# Interface mutations in a minibinder against a Microbulbifer SGNH esterase domain protein

Target, an SGNH hydrolase-type esterase domain-containing protein from Microbulbifer: MAERIPRKIVFIGSSSIYGRGDTELGGFVQRFRFHFEPMNPKNLVYSLGVFGENVKALALRISSELPPRSPHLIGIYPGFNDICRIGGAKANTEVALKVFRNEMLNLLQISKMLAPTFVMTGIPFDEQRTTPFLKSDSYFFRSDAKVYSQVVREVASLEAVPILDFDLLWRDREISNLLAEDGLHASPSGHQLLFKQTWNFVSKNYF

Starting minibinder, 81 residues: SDEEDDQLVEELIEIVDILDKLYKKYGEGEKLTDEAYDLLQETMKADGNEDKEEKQALKEEIAEKIEELYERAMELKNELE

The predicted pose of the binder on its target:
Amino acid sequence: MAERIPRKIVFIGSSSIYGRGDTELGGFVQRFRFHFEPMNPKNLVYSLGVFGENVKALALRISSELPPRSPHLIGIYPGFNDICRIGGAKANTEVALKVFRNEMLNLLQISKMLAPTFVMTGIPFDEQRTTPFLKSDSYFFRSDAKVYSQVVREVASLEAVPILDFDLLWRDREISNLLAEDGLHASPSGHQLLFKQTWNFVSKNYF
Amino acid sequence: SDEEDDQLVEELIEIVDILDKLYKKYGEGEKLTDEAYDLLQETMKADGNEDKEEKQALKEEIAEKIEELYERAMELKNELE
């Protein structure tokens, strides 16, 4: 029986689902859990984040990790590891654009078979601090992020999956205090904003 | 990287949006969508080229392919609608 409020909510994805950058409360999913679970003893929030993961790796685990949690609502956050250029600014992205699109379609199709599903875009980041990232040979470009975020929007439309578009919601605001020192991940205050936006989206669309 | 790069990406995104609507309504246009994503990848690759003359030549070639793809997308739309 589908209840008016999903009691078991599963967030699956990469570093932001893991909570990277939130040294205070462990990420926006954990903040969501702390807010949601006390409201009813049947409420459960699962955080299935893997730091550094791209969508190819996510696709390998989604079919095995979602069913045991019996989700009533699934949130998918692919993150930006797919756009990482390793070995220099001229390298290819780690996951080619057409591969990313195909894997995103696959992820949404699998997830929809299990429960109502929404998908999230990544946040804008500070390219000056990600080219290169952390004094490494890894590069994250805003132009690549723009293209891959548009793929997420297009596949969400094709699959009739609601989208929580952080890229759009953060586009024209001052974000310097919302980013961690690495310029890529959200800070504790950034994760608080992600939590508020996620709560508003989930409550409006599924409660 | 510059205004021309953003324009090509924006044009390709518009084409994908047109084809997405055709696919949802008629089940058609998947091949053209595939070609649009090929051109998006070519555009991203051209952005990484530090040789100004080579970059410009690649972008002009891509722009011509985008124009042809747009015409084919509109022909498909007119045929179906």
């Amino acid at each position: 029986m589908a209840e008016r409020i999903p009691r078991k909510i599963v967030f699956i994805g990469s570093s932001s689902i893991y909570g990277r950058g939130d040294t205070e409360l462990g990420g926006f999913v954990q903040r969501f859990r702390f807010h949601f679970e006390p409201m009813n003893p049947k409420n459960l929030v699962y955080s299935l984040g893997v730091f550094g993961e791209n969508v190819k790796a996510l696709a390998l685990r989604i079919s095995s990790e979602l069913p045991p949690r019996s989700p009533h609502l699934i949130g998918i956050y692919p993150g930006f590891n797919d756009i990482c250029r390793i070995g220099g600014a001229k390298a290819n992205t780690e996951v080619a654009l057409k591969v990313f699109r195909n894997e995103m379609l696959n992820l949404l199709q699998i997830s929809k078979m299990l429960a109502p599903t929404f998908v999230m875009t990544g946040i804008p980041f500070d390219e000056q601090r990600t080219t290169p990232f952390l004094k490494s040979d890894s590069y994250f470009f805003r132009s690549d992020a723009k293209v891959y975020s548009q793929v997420v929007r297009e596949v969400a439309s094709l699959e009739a999956v609601p989208i929580l578009d952080f890229d759009l919601l953060w586009r024209d605001r001052e974000i310097s205090n919302l980013l961690a020192e690495d310029g890529l991940h959200a800070s504790p205050s950034g994760h608080q904003l992600l939590f508020k936006q996620t709560w508003n989206f989930v409550s409006k669309n599924y409660f | 990287s510059d205004e021309e790069d953003d324009q090509l990406v924006e044009e390709l995104i518009e084409i994908v949006d047109i084809l997405d609507k055709l696919y949802k309504k008629y089940g058609e246009g998947e091949k053209l969508t595939d070609e649009a994503y090929d051109l998006l990848q070519e555009t991203m690759k051209a952005d990484g080229n530090e040789d100004k003359e080579e970059k410009q030549a690649l972008k002009e070639e891509i722009a011509e392919k985008i124009e042809e793809l747009y015409e084919r997308a509109m022909e498909l739309k007119n045929e179906l609608e």

The site was largely helical, with target Leu97, Val147, Tyr148 and Val151 forming a hydrophobic patch bordered by Lys98, Arg101, Asp144 and Glu154. Binder helix 1 ran from target Val147 to Leu158, while helix 2 covered the patch with its own Tyr37, Leu40 and Met44. All structures and outcomes were computed predictions, untested by experiment.

## The ends of helix 2 and the adjoining loop

T33D/G48S seemed to diminish predicted affinity relative to the start. Binder Thr33 had grazed target Arg101 and Glu154, and binder Gly48 had grazed target Lys90. The variant could not be placed reliably, and such faint contacts did not explain the loss.

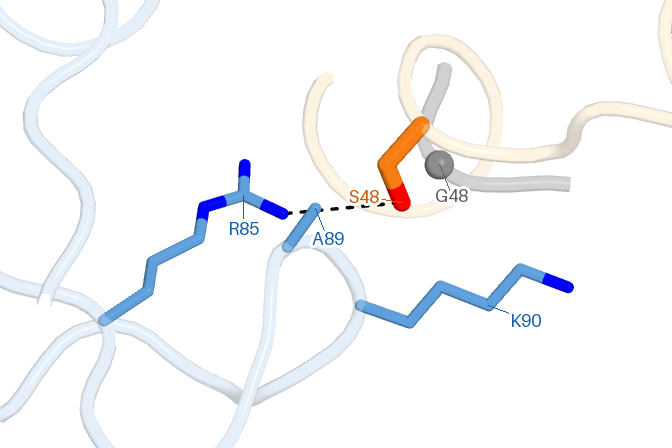
G48S near target Arg85, Ala89 and Lys90, with the old residue in gray, the new side chain in orange and target residues in blue. Dashes in these pictures mark polar contacts in a single prediction; only those that persist from model to model count as bonds in the text.

D34N/E50R was expected to weaken the complex greatly. Binder Asp34 and Glu50 had formed salt bridges with target Lys98 and Lys90, respectively. No dependable binding mode emerged, plausibly because one acid was neutralized and the other replaced by a charge that repels lysine.

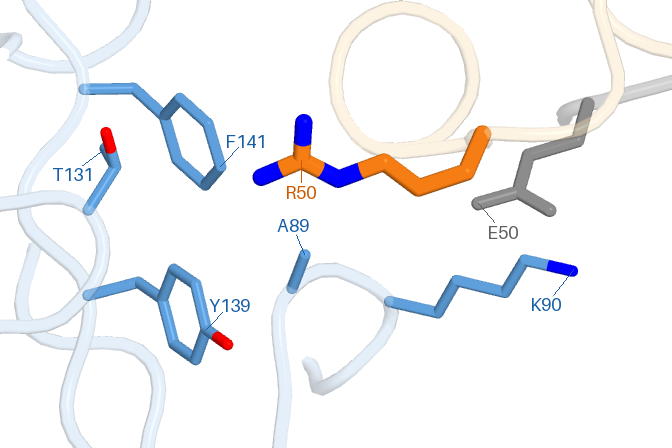
E50R with target Lys90, Tyr139 and Phe141.

## The hydrophobic patch and its polar border

The D5Y/I13F variant was predicted to bind far better and became the best design so far. Binder Ile13 had contacted only target Gln150, whereas Phe13 lay against Val147, Gln150, Val151 and Glu154. Binder Tyr5 reached target Ser143, where Asp5 had lacked a steady partner, and binder Gln41 gained a hydrogen bond to the target's Leu97 backbone. The rings probably buried more surface, although their contributions were not separated.

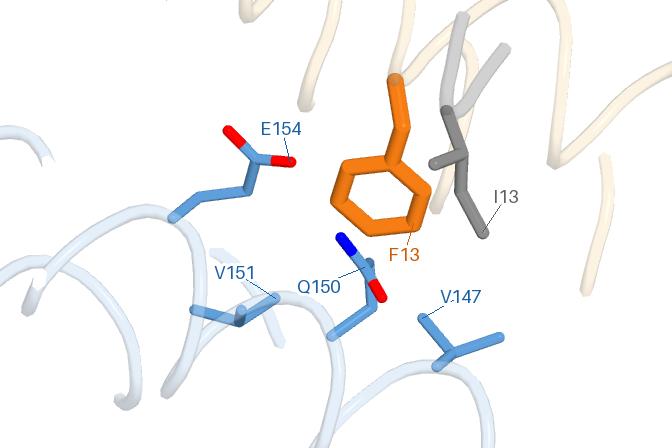
I13F with target Val147, Gln150, Val151 and Glu154.

Once D34Y/M44F was added, the modelled binder gripped the target far more loosely than the best design so far. Binder Asp34 had paired with target Lys98, and binder Met44 had rested on target Val147 and Tyr148. The variant's placement was uncertain; losing either the charge pair or methionine's flexibility could have been responsible.

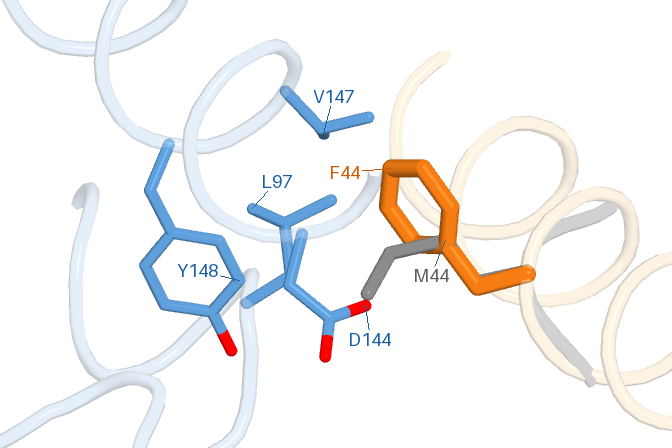
M44F laid onto the earlier design's pose, with target Leu97, Val147 and Tyr148.

For this binder, D17R/D47H helped predicted binding, and both mutations were carried forward. On helix 1, Asp17 had sat near the like charge of target Glu154; Arg17 lay against that residue and formed a salt bridge. Binder His47 only brushed target Ser143, where Asp47 had made no steady contact. Turning repulsion into attraction was the likelier explanation, though neither mutation was tested alone.

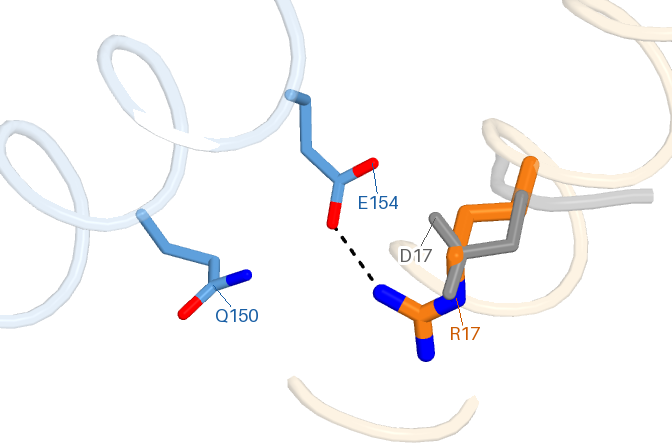
D17R with target Gln150 and Glu154.

D34Q/Q41W appeared to diminish computed affinity sharply. Binder Asp34 had touched target Lys98, and binder Gln41 had hydrogen-bonded to the target's Leu97 backbone. No reliable complex was obtained. Bulky tryptophan may have disrupted that bond, and removing an acid beside the lysine may also have mattered.

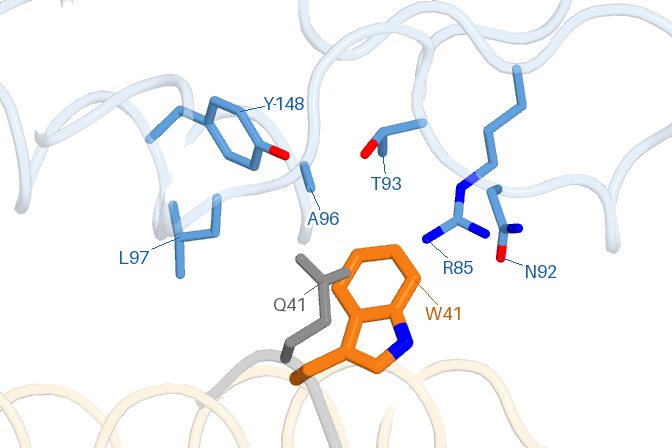
Q41W with target Thr93, Ala96 and Leu97.

M44E was expected to weaken the complex severely. Binder Met44 had fitted against target Asp144, Val147 and Tyr148. The variant had no well-defined position, but glutamate here would presumably bury a charge against hydrophobic side chains and next to another acid.

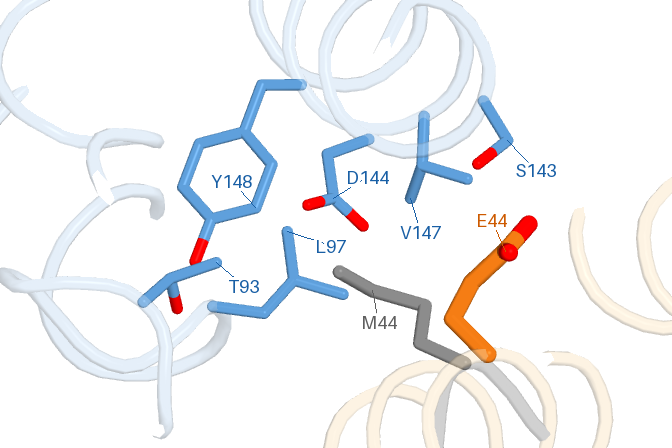
M44E overlaid on the earlier design's pose, with target Asp144, Val147 and Tyr148.

The F13V/L40E variant probably bound far worse, according to the prediction. Binder Phe13 had spanned the target helix from Val147 to Glu154, and binder Leu40 had covered target Leu97. Valine's shorter reach and glutamate's charge could each have spoiled this nonpolar contact, though no trustworthy geometry was available to show it.

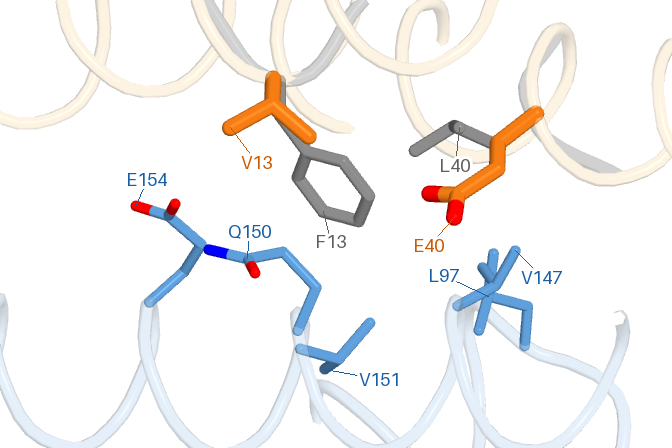
F13V/L40E laid onto the earlier design's pose, with target Leu97, Val147 and Val151.

## The edge at target Ser143

With Y5L/H47R in place, the binder was predicted to hold the target about as tightly as the best design so far, which was retained. Binder Leu5 lost the contact Tyr5 had made with target Ser143, while binder Arg47 met that serine more fully than His47 had. The salt bridge from binder Asp6 to target Lys146 also disappeared. Gains and losses may have cancelled, or this edge may have contributed little.

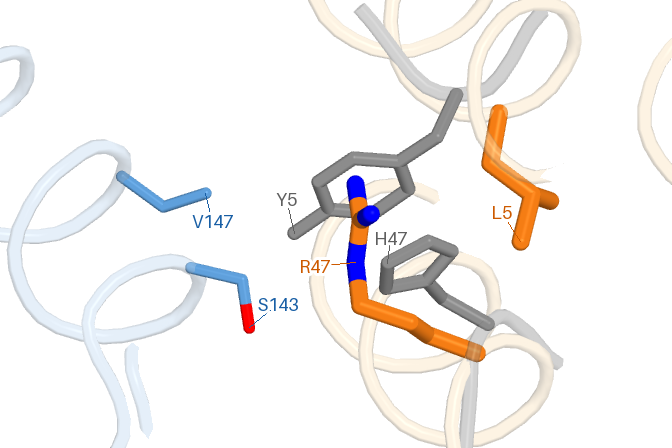
Y5L/H47R with target Ser143 and Val147.

## The surface around target Leu97 and Val151

Q41I strongly hindered this binder's predicted binding. Unlike Gln41 on helix 2, isoleucine had no side-chain amide to offer the target's Leu97 backbone, and the variant could not be positioned with confidence. This single mutation suggested that the hydrogen bond mattered, although isoleucine's branched shape may also have fitted poorly.

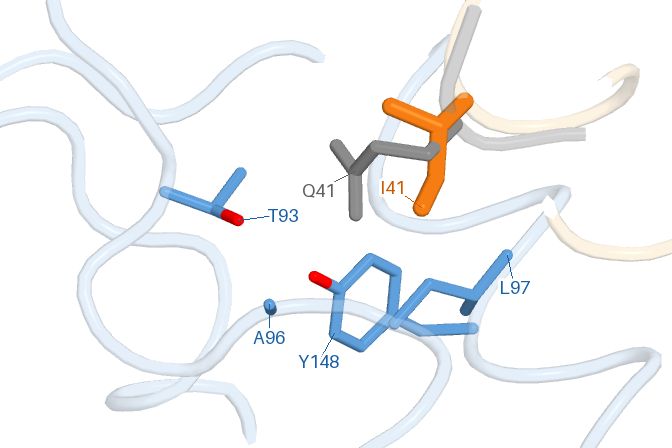
Q41I with target Thr93, Ala96 and Leu97.

R17N/Y37E seemed to cut modelled affinity substantially. Binder Tyr37 had lain across target Leu97, Lys98, Arg101 and Val151; Glu37 kept the Lys98 contact and formed a salt bridge with Arg101, but left both hydrophobic residues. Binder Asn17 only skimmed target Glu154, losing arginine's salt bridge, and binder Asp20 and Asp34 lost their packing against target Leu158 and Lys98. The new charge pair apparently could not offset these losses.

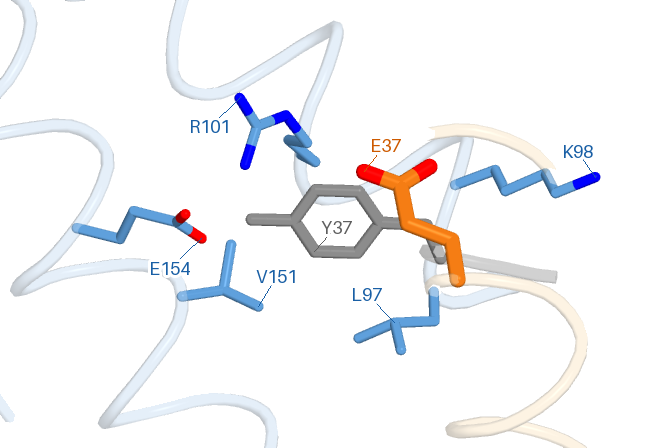
Y37E with target Leu97, Lys98, Arg101 and Val151.

L40Y/M44I was expected to give a much weaker complex. Binder Tyr40 kept leucine's contact with target Leu97 and added Val147. Binder Ile44, however, reached only target Val147, giving up methionine's contacts with Asp144 and Tyr148, and binder Arg17 no longer lay against target Glu154. A shorter side chain at position 44 or crowding at position 40 may have impaired the fit.

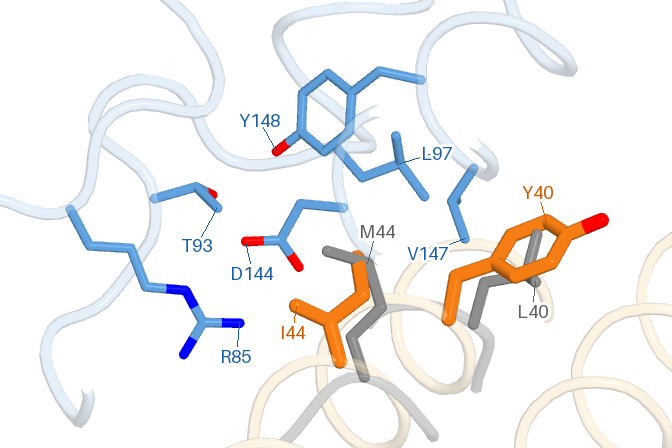
L40Y/M44I with target Leu97, Asp144, Val147 and Tyr148.

The F13I/Y37W variant was computed to bind far worse. Binder Phe13 and Tyr37 had both met target Val151, one from each helix, and replacing them left no credible binding mode. Returning to isoleucine probably sacrificed the ring's broad coverage, but the effect of the larger tryptophan could not be separated.

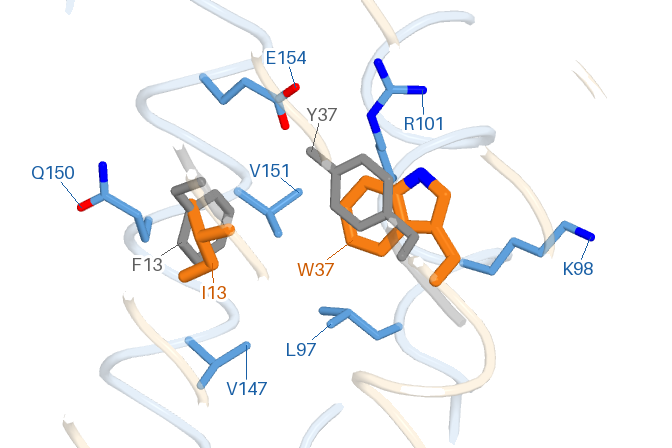
F13I/Y37W with target Leu97, Arg101, Gln150 and Val151.

Once F13H/Q41L was made, the predicted grip was far looser than that of the best design so far. Binder His13 put a smaller, more polar ring where phenylalanine had covered target Val147 and Val151. Binder Leu41, like isoleucine before it, could not reproduce glutamine's bond to the target's Leu97 backbone. Both explanations remained inferences, since the variant's orientation was unresolved.

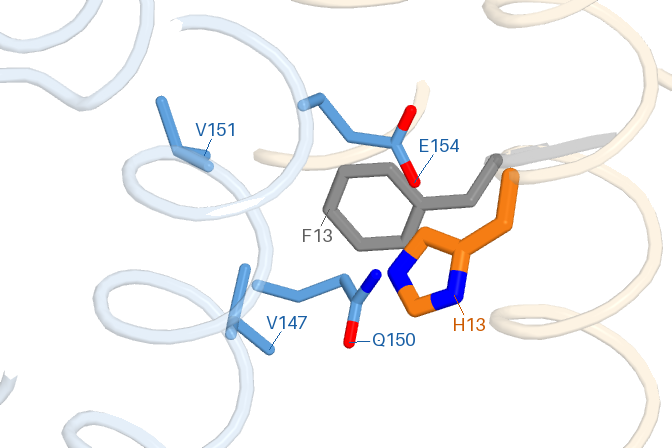
F13H overlaid on the earlier design's pose, with target Val147, Gln150 and Val151.

## The target loop at Arg85

For this binder, K45D helped computed binding and was carried forward. Lys45 on helix 2 had made only glancing contact with target Asn92, whereas Asp45 formed a salt bridge with target Arg85. Neighboring binder Met44 also gained contact with target Leu97. The charge reversal probably suited the nearby arginine and may have seated the helix more closely.

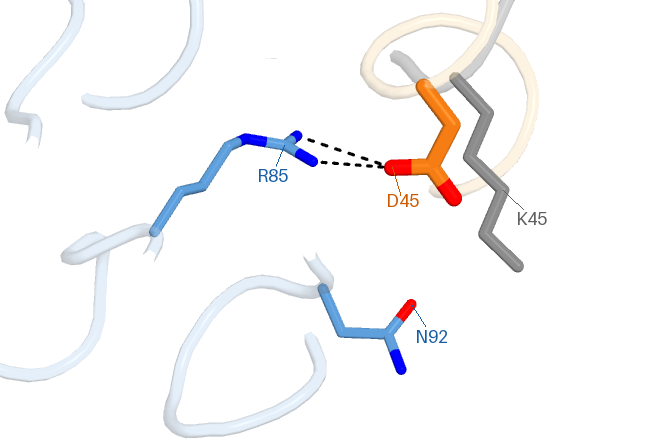
K45D with target Arg85 and Asn92.

## The face from target Arg101 to Ser143

Y37K seemed to reduce predicted affinity drastically. Binder Tyr37 had rested against target Leu97, Arg101 and Val151, and the variant found no dependable placement. Lysine presumably lacked the ring's flat packing surface while bringing positive charge toward target Lys98 and Arg101.

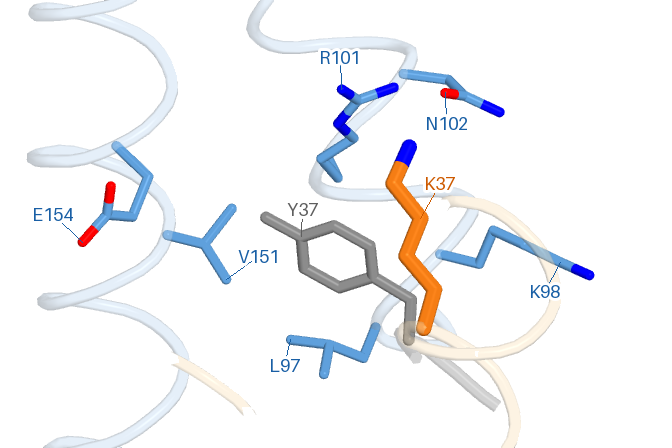
Y37K laid onto the earlier design's pose, with target Leu97, Lys98, Arg101 and Val151.

Y37W/M44W was expected to weaken the complex. Binder Trp37 contacted target Lys98, Arg101 and Val151, while binder Trp44 touched target Ser143 and Val147 and hydrogen-bonded to Asp144. Both positions lost target Leu97, and position 44 also lost Tyr148. Binder Asp34, Asp38 and Gln41 gained contacts, but Tyr5 and Val9 lost theirs, suggesting that the larger rings were accommodated at the expense of helix 1.

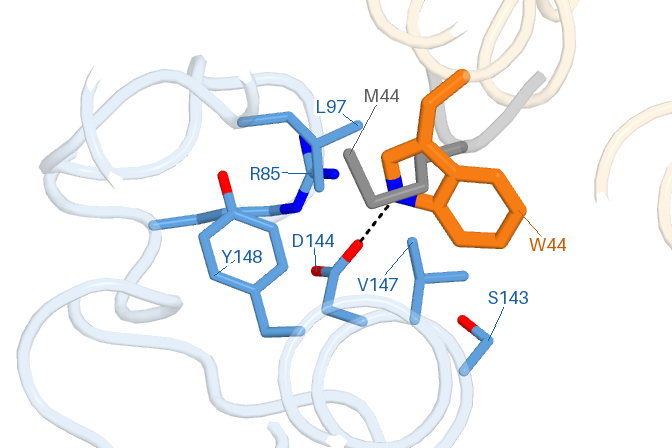
M44W with target Leu97, Ser143, Asp144, Val147 and Tyr148.

The Y5F variant was predicted to bind about equally and was not adopted. Binder Phe5 kept the packing against target Ser143 and added Val147, but lost tyrosine's hydrogen bond to the Ser143 backbone. The hydroxyl thus appeared dispensable, perhaps because the extra nonpolar contact compensated.

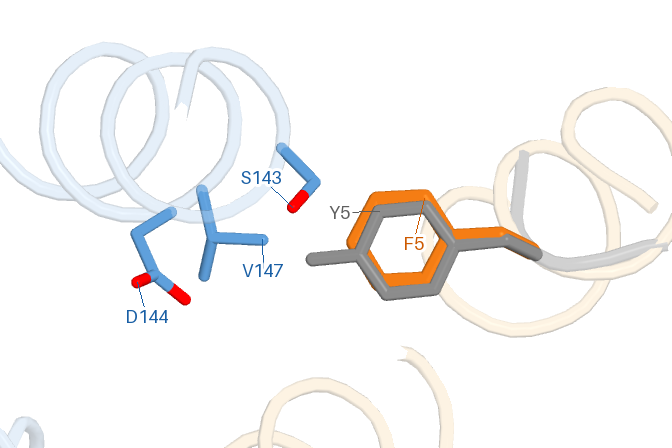
Y5F with target Ser143, Asp144 and Val147.

## The whole interface

The best design overall carried D5Y/I13F/D17R/K45D/D47H. It had a confidently modelled interface and was predicted to bind far better than the start.

Final sequence: SDEEYDQLVEELFEIVRILDKLYKKYGEGEKLTDEAYDLLQETMDAHGNEDKEEKQALKEEIAEKIEELYERAMELKNELE

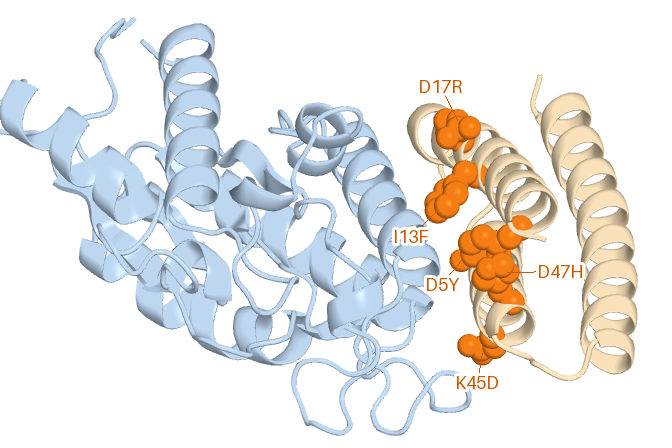
The final complex, with the target in pale blue, the binder in pale orange and side chains that differ from the start as orange spheres.

The predictions favored a closely fitted hydrophobic center. Binder Phe13 covered target Val147 and Val151, binder Tyr37 and Leu40 met target Leu97, and the binder's flexible Met44 reached target Val147 and Tyr148. Beside them, binder position 41 favored glutamine, able to hydrogen-bond to the target backbone. Single mutations supported the choices at positions 37, 41 and 44, whereas the evidence for 13 and 40 came only from paired changes.

Around that center, the predictions favored complementary charges: binder Arg17 opposite target Glu154, binder Asp45 opposite target Arg85, and probably acids near target Lys98. Binder positions 5 and 47 tolerated some variation. Designs fared worse when they put charge into the center, replaced binder Gln41 with a hydrophobic residue, or included other shapes at the central positions, even larger aromatic ones that made new contacts.